Student: The target is the Mth938-like domain-containing protein: MRIESYEFGRIVIDGREYRNDVIIFEDHVKGDWWRREGHRLQIEDLDEIVEKKPELLIVGTGYSGLMVVPKNVEDYLNSLGIELKAMDTRKAVDLYNKVSGEKRVIAALHLTC

The starting binder is an antibody Fv: VH: QVQLVQSGAEVKKPGSSVKVSCKASGYNFNNYYIHWVRQAPGQGLEWMGEILAEYGLIDYNQRFKGRVTITADESTSTAYMELSSLRSEDTAVYYCARARNIDMNLLDIWGQGTLVTVSS VL: DIVMTQTPLSLSVTPGQPASISCRSSQSLLHDGADRAVHWYLQKPGQSPQLLIYEVSNRASGVPDRFSGSGSGTDFTLKISRVEAEDVGVYYCMQTFDDPPTFGQGTKLEIK

Folding the sequences together gives this model.
């Protein structure tokens, strides 16, 4: 998978446009990623991701990085041997494209604020 | 204890380069962004760029027009900022600062600063 | 680049009196309810900057509750309810809404 472009509220992945939050799995994109709280990531939001057991989870926290990734989420992922990198989505896109061919990576991207 | 210690003050001629070091201790250096911010005498703060050493992810302020190079040495837990083609306007205190992975817009640990004086 | 304009640039305050510092952005930082990308730093004399307020209104660890932040859109404010001698220094607002991050020009606070 390769992210071809990102701007506020719009991402193009392998030639397809998405306008809602996405999860980029190794073999497909989930185009309607929903969270219990839109501004705050919770353990309950991660079930599909954890089931795949990636080496690295990249979380895009929104265009300006305003989605909160709490300490308990970080601790939970670490306890399962999953490395977490959380950053604003502009940076998350660059990281994903740099490392997706080298590691088993999932990216969960908030596209707006 | 989390700490950033920078290299000492430097005096440079116009047209030369300076390389400032920032040694981290007390945390896992690779997992955190290091930012560079400068402050001209009597002036405010200007963001220069950032690096995440683990993946070599680097971003620059376009105002420096390719004169800034930010690098890191993971084995020594040290970040570097090199500014080339120095001008008198580049006389400033240069700071490194750490942002956490999950709060990466927050610069909560700062180095002591490095004065770079550019004079002929 | 987003310009952050602080007023006043200098402030002289009698100890125990309130102080207020304004920061205005050159464009609205409100987008889909996300105007929290404004932060405040204090640089005490001879020291490096230190984080004071993050995301408009949250105090950093160890910051006294006499400091408070507010604002939205283009207008952001730092207030000190009772200025103390240790509050002397230069206050900077910073936006991280869009690249590059930018700072206000600073507000110097002095004791009268």
């Amino acid at each position: 998978m390769r992210i071809e472009s990102y701007e506020f509220g719009r991402i193009v992945i392998d030639g397809r446009e998405y306008r809602n939050d996405v999860i980029i799995f190794e073999d497909h994109v989930k185009g309607d990623w929903w969270r219990r709280e839109g501004h705050r990531l919770q353990i309950e939001d991660l079930d599909e991701i954890v089931e795949k057991k990636p080496e690295l989870l990249i979380v895009g926290t929104g265009y300006s990085g305003l989605m909160v990734v709490p300490k308990n989420v970080e601790d939970y992922l670490n306890s399962l041997g999953i490395e977490l990198k959380a950053m604003d989505t502009r940076k998350a896109v660059d990281l994903y494209n740099k490392v997706s061919g080298e590691k088993r990576v999932i990216a969960a991207l908030h596209l707006t604020c | 204890q989390v700490q950033l210690v920078q290299s000492g003050a430097e005096v440079k001629k116009p047209g030369s380069s300076v390389k400032v070091s920032c040694k981290a201790s007390g945390y896992n250096f690779n997992n955190y962004y290091i930012h560079w911010v400068r402050q001209a005498p009597g002036q405010g703060l200007e963001w220069m760029g950032e690096i995440l050493a683990e993946y070599g992810l680097i971003d620059y302020n376009q105002r420096f027009k390719g004169r800034v190079t930010i690098t890191a040495d993971e084995s020594t837990s040290t970040a570097y900022m090199e500014l080339s083609s120095l001008r008198s306007e580049d006389t400033a205190v240069y700071y490194c600062a750490r942002a956490r992975n999950i709060d990466m817009n927050l610069l909560d640990i700062w180095g002591q600063g490095t004065l770079v004086t550019v004079s002929s | 680049d987003i310009v952050m304009t602080q007023t006043p640039l200098s402030l002289s305050v009698t100890p125990g009196q309130p102080a207020s510092i304004s920061c205005r952005s050159s464009q609205s930082l409100l987008h889909d309810g996300a105007d929290r990308a404004v932060h405040w730093y204090l640089q005490k004399p001879g020291q490096s900057p230190q984080l004071l307020i993050y995301e408009v209104s949250n105090r950093a660890s160890g910051v006294p509750d006499r400091f408070s932040g507010s604002g939205s859109g283009t207008d952001f404010t730092l207030k000190i309810s009772r200025v103390e001698a240790e509050d002397v220094g230069v206050y900077y607002c910073m936006q991280t809404f869009d690249d590059p991050p930018t700072f206000g020009q600073g507000t110097k606070l002095e004791i009268k």

Where do they meet?

Tutor: The structures and outcomes here are all computed, and none is confirmed by experiment. Numbering runs sequentially along each chain, without an antibody scheme.

VH covers a target strand, Glu83 to Met87, and a helix bearing Lys91, Leu95 and Val99. VL meets target Arg90 and the loops around Ser64, Leu66 and Cys113.

Student: The first round changes VH Met104 to His in CDR-H3 and VL Ala34 to Val in CDR-L1. What happens?

Tutor: Met104 rests against target Met87, and Ala34 against target Cys113. The calculation favors the pair, which becomes the running best. His104 keeps Met87 and adds target Asp88, while Val34 sits against target His39 and Leu66. Histidine may suit the acidic neighbor and valine may fill more space, but neither edit can be credited separately.

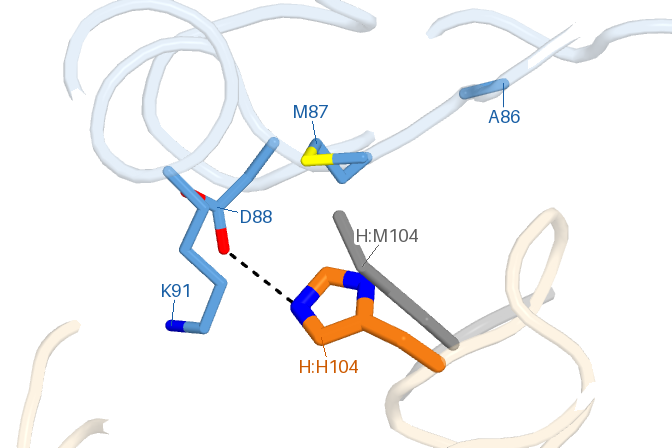
VH Met104 to His near target Met87 and Asp88, with the old side chain gray, the new one orange and target residues blue. Throughout, dashed lines are the polar contacts of just the one model drawn; the description keeps to bonds found in a majority of the models.

Student: What about VL Val34 to Arg, at that contact with target His39 and Leu66?

Tutor: It is disfavored, so valine stays. Arginine keeps His39 but loses Leu66, suggesting that a compact nonpolar side chain fits beside the leucine better than a long charged one.

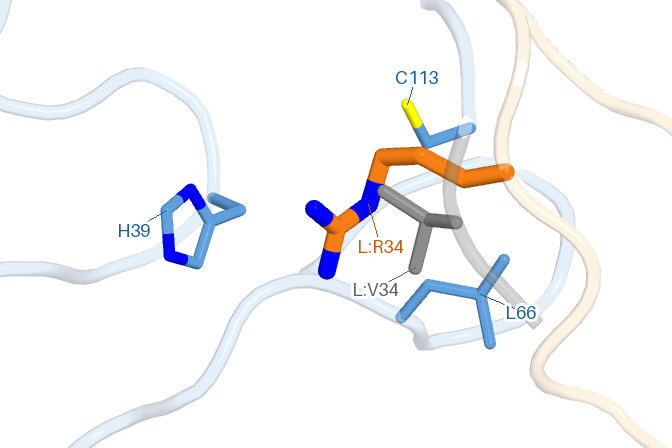
VL Val34 to Arg, with target His39, Leu66 and Cys113.

Student: And VH Arg100 to Ser, in CDR-H3?

Tutor: Arg100 forms a salt bridge with target Glu74. The result is essentially unchanged, and the running best keeps arginine. Serine finds no lasting contact, so that bridge probably contributes little.

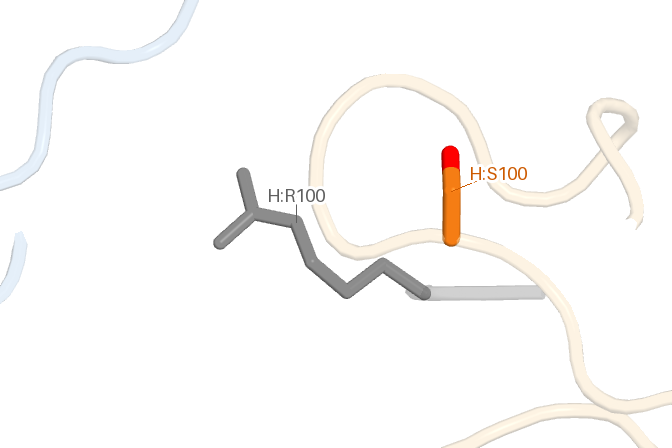
VH Arg100 to Ser, with the earlier binder overlaid on the new pose.

Student: How does VH Gly56 to Asp fare in CDR-H2?

Tutor: Gly56 only grazes target Lys98. This edit is favored and carried forward. Aspartate also just grazes Lys98, so direct contact does not explain the gain. Elsewhere, VH Asn101 gains a hydrogen bond to the backbone of target Leu84, and VH Glu50 loses its salt bridge to target Lys91.

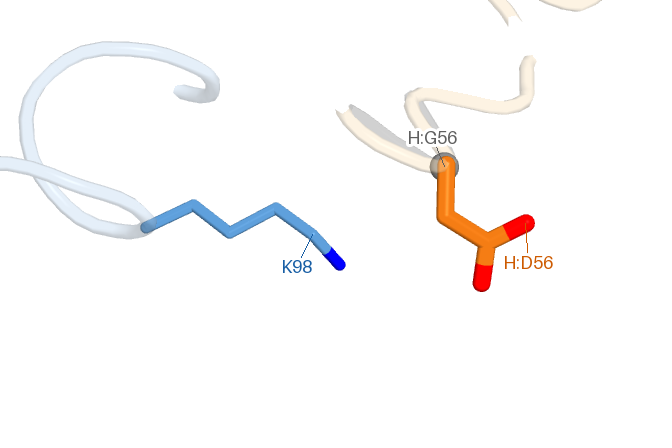
VH Gly56 to Asp beside target Lys98.

Student: In the same loop, VH Leu52 lies against target Lys85. What does Leu52 to Glu do?

Tutor: The calculation disfavors it, and leucine stays. Glutamate makes a salt bridge with Lys85, but VH Tyr55 loses contact with target Leu56, and VH Leu57 trades target Asp94 for Met87. The charge pair may not repay the altered packing and the cost of taking water away from a carboxylate.

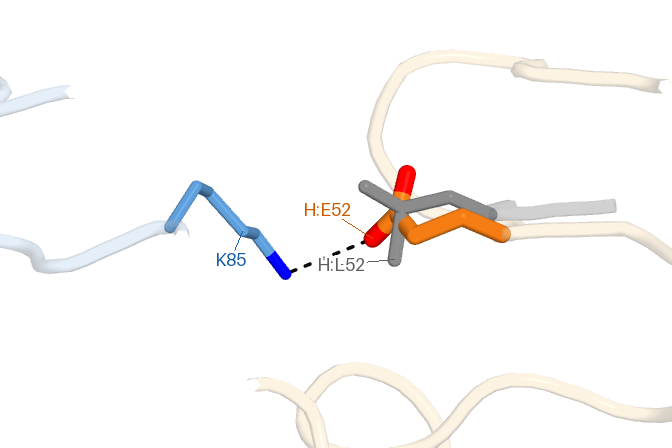
VH Leu52 to Glu beside target Lys85.

Student: Suppose CDR-H1 takes both VH Asn30 to Glu and VH Asn31 to Glu?

Tutor: Asn30 hydrogen-bonds through its backbone to target Lys85, which Asn31 only brushes. The pair is disfavored and dropped. Glu30 has no stable contact, Glu31 remains marginal, and VH Asn101 loses its bond to the backbone of target Ala86. Acids placed near a lysine need not pair with it, and these may simply unsettle existing bonds.

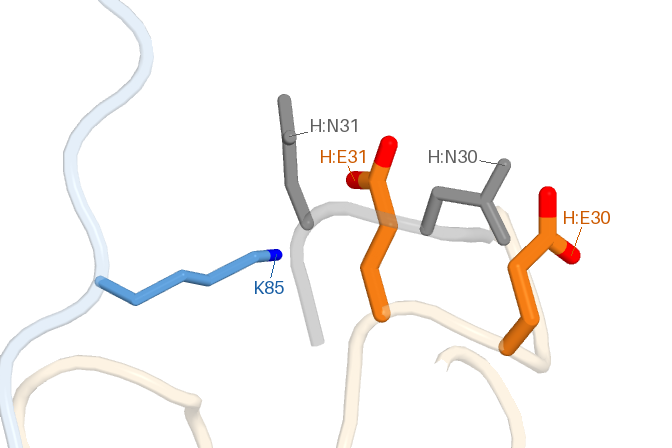
VH Asn30 to Glu and Asn31 to Glu, with target Lys85.

Student: What about VL Phe97 to Ile, in CDR-L3?

Tutor: Phe97 lies against target Ser64 and bonds to it through its own backbone. The outcome is about level, so phenylalanine remains. Isoleucine preserves both interactions and adds target Leu66, while VL His31 gains a bond to Ser64 and loses target Phe8. The tolerance may reflect a backbone bond that either residue can supply.

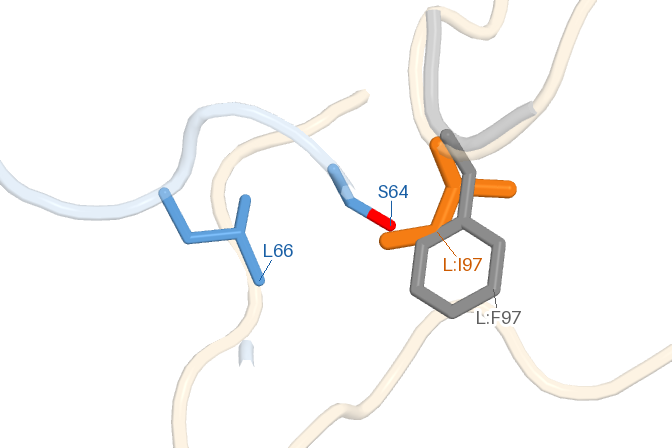
VL Phe97 to Ile, with target Ser64 and Leu66.

Student: Back in CDR-H3, how does VH Arg100 to Tyr compare?

Tutor: In the running best, Arg100 makes only glancing contact with target Lys71. Tyrosine is favored and joins the running best. It hydrogen-bonds to target Lys71 and Glu74 and lies against Glu74. Since arginine and serine fare alike, the benefit plausibly comes from a ring that combines packing with a well-placed hydroxyl.

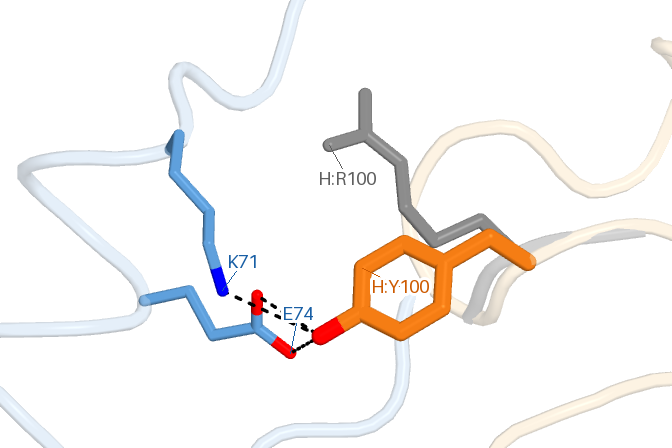
VH Arg100 to Tyr, with target Lys71 and Glu74.

Student: And VH Leu57 to Asp, in CDR-H2?

Tutor: Leu57 nestles against Asp94 and Leu95 on the target helix. The calculation strongly disfavors this edit, so leucine is retained. Aspartate loses both contacts and merely skims target Met87, and CDR-H3 loses hydrogen bonds to target Lys71 and Glu74. The likely trouble is removing nonpolar packing while bringing a negative charge toward Asp94.

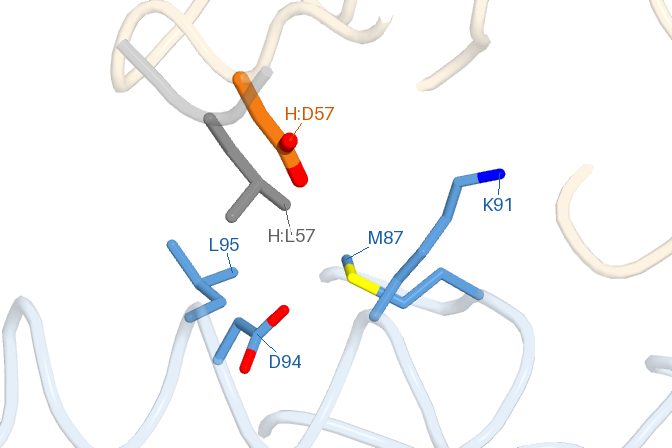
VH Leu57 to Asp, with target Met87, Lys91, Asp94 and Leu95.

Student: What comes of VH Asn31 to Tyr together with VL Thr96 to Leu, in CDR-L3?

Tutor: Both old residues are peripheral, Asn31 brushing target Lys85 and Thr96 brushing target Ser64. The pair is heavily disfavored and set aside. Tyr31 finds no steady partner, and Leu96 stays peripheral. Hydrogen bonds disappear between VH Asn30 and target Lys85, and between VH Tyr100 and target Lys71. Added bulk may shift the loops, though the edited residues' own contacts do not explain so large a drop.

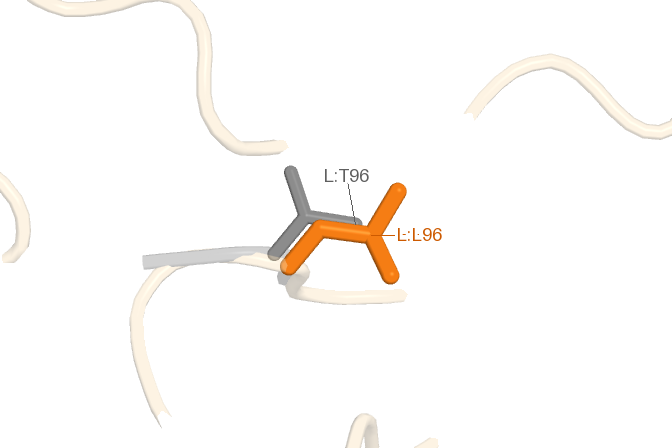
VL Thr96 to Leu, with no target residue near enough to show.

Student: How about VH Asp59 to Gly in CDR-H2, with VL Asp32 to Ser in CDR-L1?

Tutor: Asp59 lies against target Lys91 and forms a salt bridge with it, while Asp32 contacts target His39 and Cys113. This round is strongly disfavored, leaving the running best intact. Gly59 loses its hold on the target, and Ser32 scarcely reaches either former partner. VH Glu50 pairs with Lys91 instead, apparently without compensating. Either shortened side chain could be responsible.

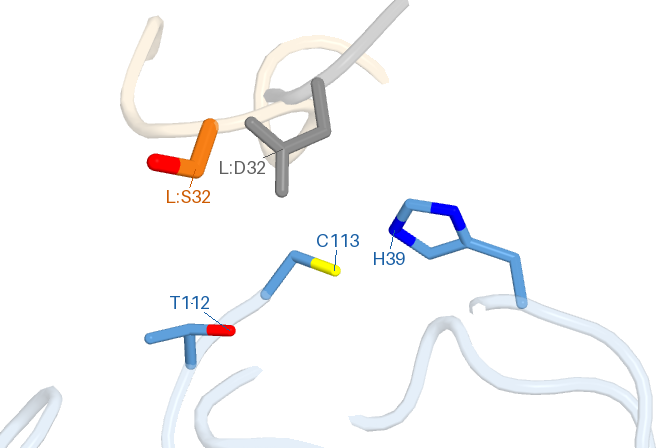
VL Asp32 to Ser, with target His39, Thr112 and Cys113.

Student: What happens with VH Tyr55 to Glu in CDR-H2 and VL Asp98 to Glu in CDR-L3?

Tutor: Tyr55 sits among target Leu56, Lys85, Leu95 and Val99, and hydrogen-bonds to target Glu83 and Lys103. Asp98 forms a salt bridge with target Arg90. The pair is disfavored by a wide margin and discarded. The predicted arrangement is too uncertain for new contacts to be read. A carboxylate would plausibly suit tyrosine's partly nonpolar niche poorly, especially beside Glu83, but the VL edit may also matter.

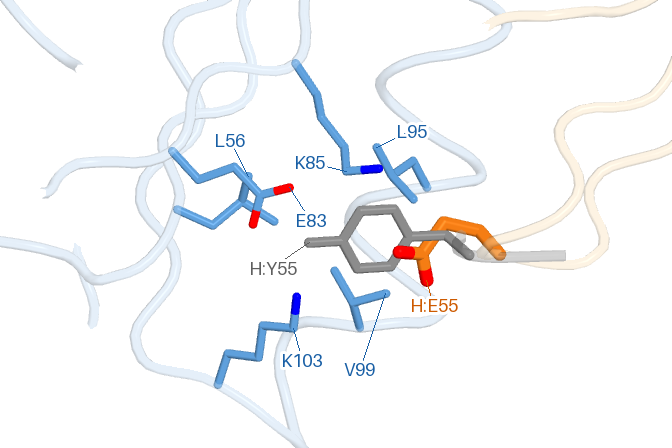
VH Tyr55 to Glu, with target Leu56, Glu83, Lys85, Leu95, Val99 and Lys103.

Student: And VH Tyr55 to Trp with VL Asp32 to Tyr?

Tutor: Tyr55 starts in that same niche, and Asp32 against target His39 and Cys113. The calculation strongly disfavors the combination, so neither is kept. Trp55 still touches target Leu95, Val99 and Lys103 and gains a backbone bond to target Lys98, but tyrosine's bonds to Glu83 and Lys103 are gone. Tyr32 leaves His39 and bonds to target Thr112. The niche may need tyrosine's size and hydroxyl, although the two edits cannot be separated.

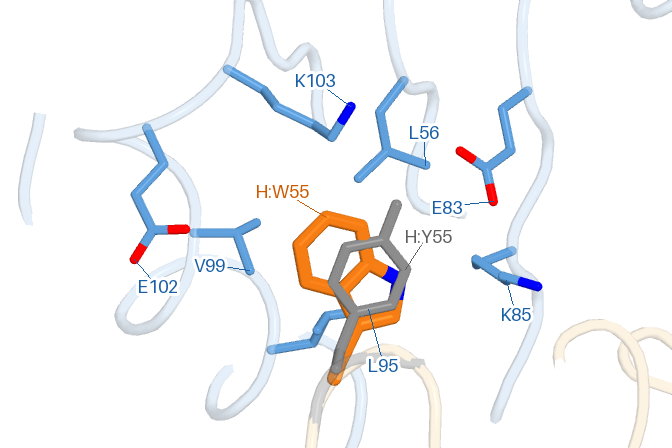
VH Tyr55 to Trp, with target residues including Glu83, Leu95, Val99 and Lys103.

Student: What about VH Asn101 to Ile in CDR-H3, with VL His31 to Asn in CDR-L1?

Tutor: Asn101 hydrogen-bonds to target Glu74 and the backbone of target Leu84 and Ala86. His31 rests on target Phe8 and Cys113. These edits are heavily disfavored and left out. VL Asn31 keeps both contacts, whereas Ile101 only grazes the former partners, and VH Tyr100 and Ile102 lose interactions with target Lys71. Isoleucine's side chain cannot hydrogen-bond, making it the likelier cause, though it is not tried alone.

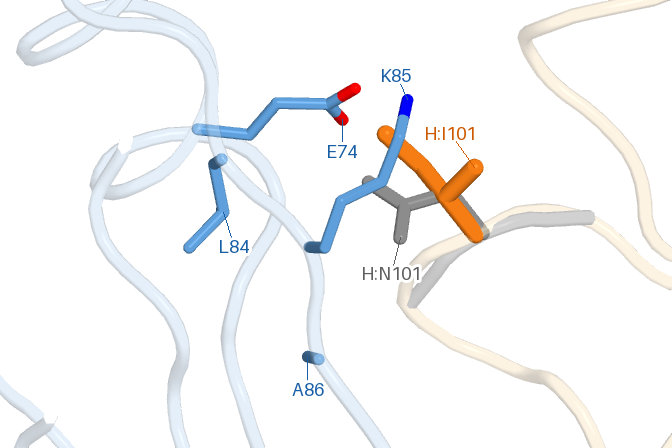
VH Asn101 to Ile, with target Glu74, Leu84, Lys85 and Ala86.

Student: Which design comes out best overall?

Tutor: The one carrying VH Gly56 to Asp, Arg100 to Tyr and Met104 to His, plus VL Ala34 to Val. It is strongly favored over the start, and its interface is predicted with confidence.

Its sequence is: VH: QVQLVQSGAEVKKPGSSVKVSCKASGYNFNNYYIHWVRQAPGQGLEWMGEILAEYDLIDYNQRFKGRVTITADESTSTAYMELSSLRSEDTAVYYCARAYNIDHNLLDIWGQGTLVTVSS VL: DIVMTQTPLSLSVTPGQPASISCRSSQSLLHDGVDRAVHWYLQKPGQSPQLLIYEVSNRASGVPDRFSGSGSGTDFTLKISRVEAEDVGVYYCMQTFDDPPTFGQGTKLEIK

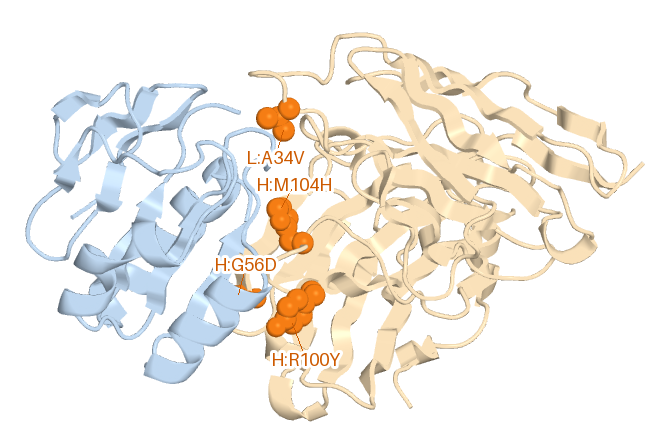
The whole final complex, with the target pale blue, the binder pale orange and side chains that differ from the start as orange spheres.

Student: So what does this target want from a binder?

Tutor: The predictions favor VH Tyr55 between the target's strand and helix, supported by nonpolar VH Leu52 and Leu57. In CDR-H3 they favor hydrogen-bonding side chains: Tyr100 toward target Lys71 and Glu74, Asn101 toward the strand's backbone, and His104 toward target Asp88. Compact, nonpolar VL Val34 suits target Leu66. Acids at VH 59 and VL 98 and 99 meet the target's Arg90 and Lys91 patch, and VH Asp56 is favored for unclear reasons. Several of these preferences, including Tyr55 and Asn101, rest on contacts and paired edits only.

The predictions argue against acids replacing the CDR-H2 leucines and against arginine at VL 34. Less directly, they discourage adding bulk at peripheral positions or shortening the contacting aspartates. A new salt bridge is no guarantee of better predicted binding when packing or hydrogen bonds are lost along the way.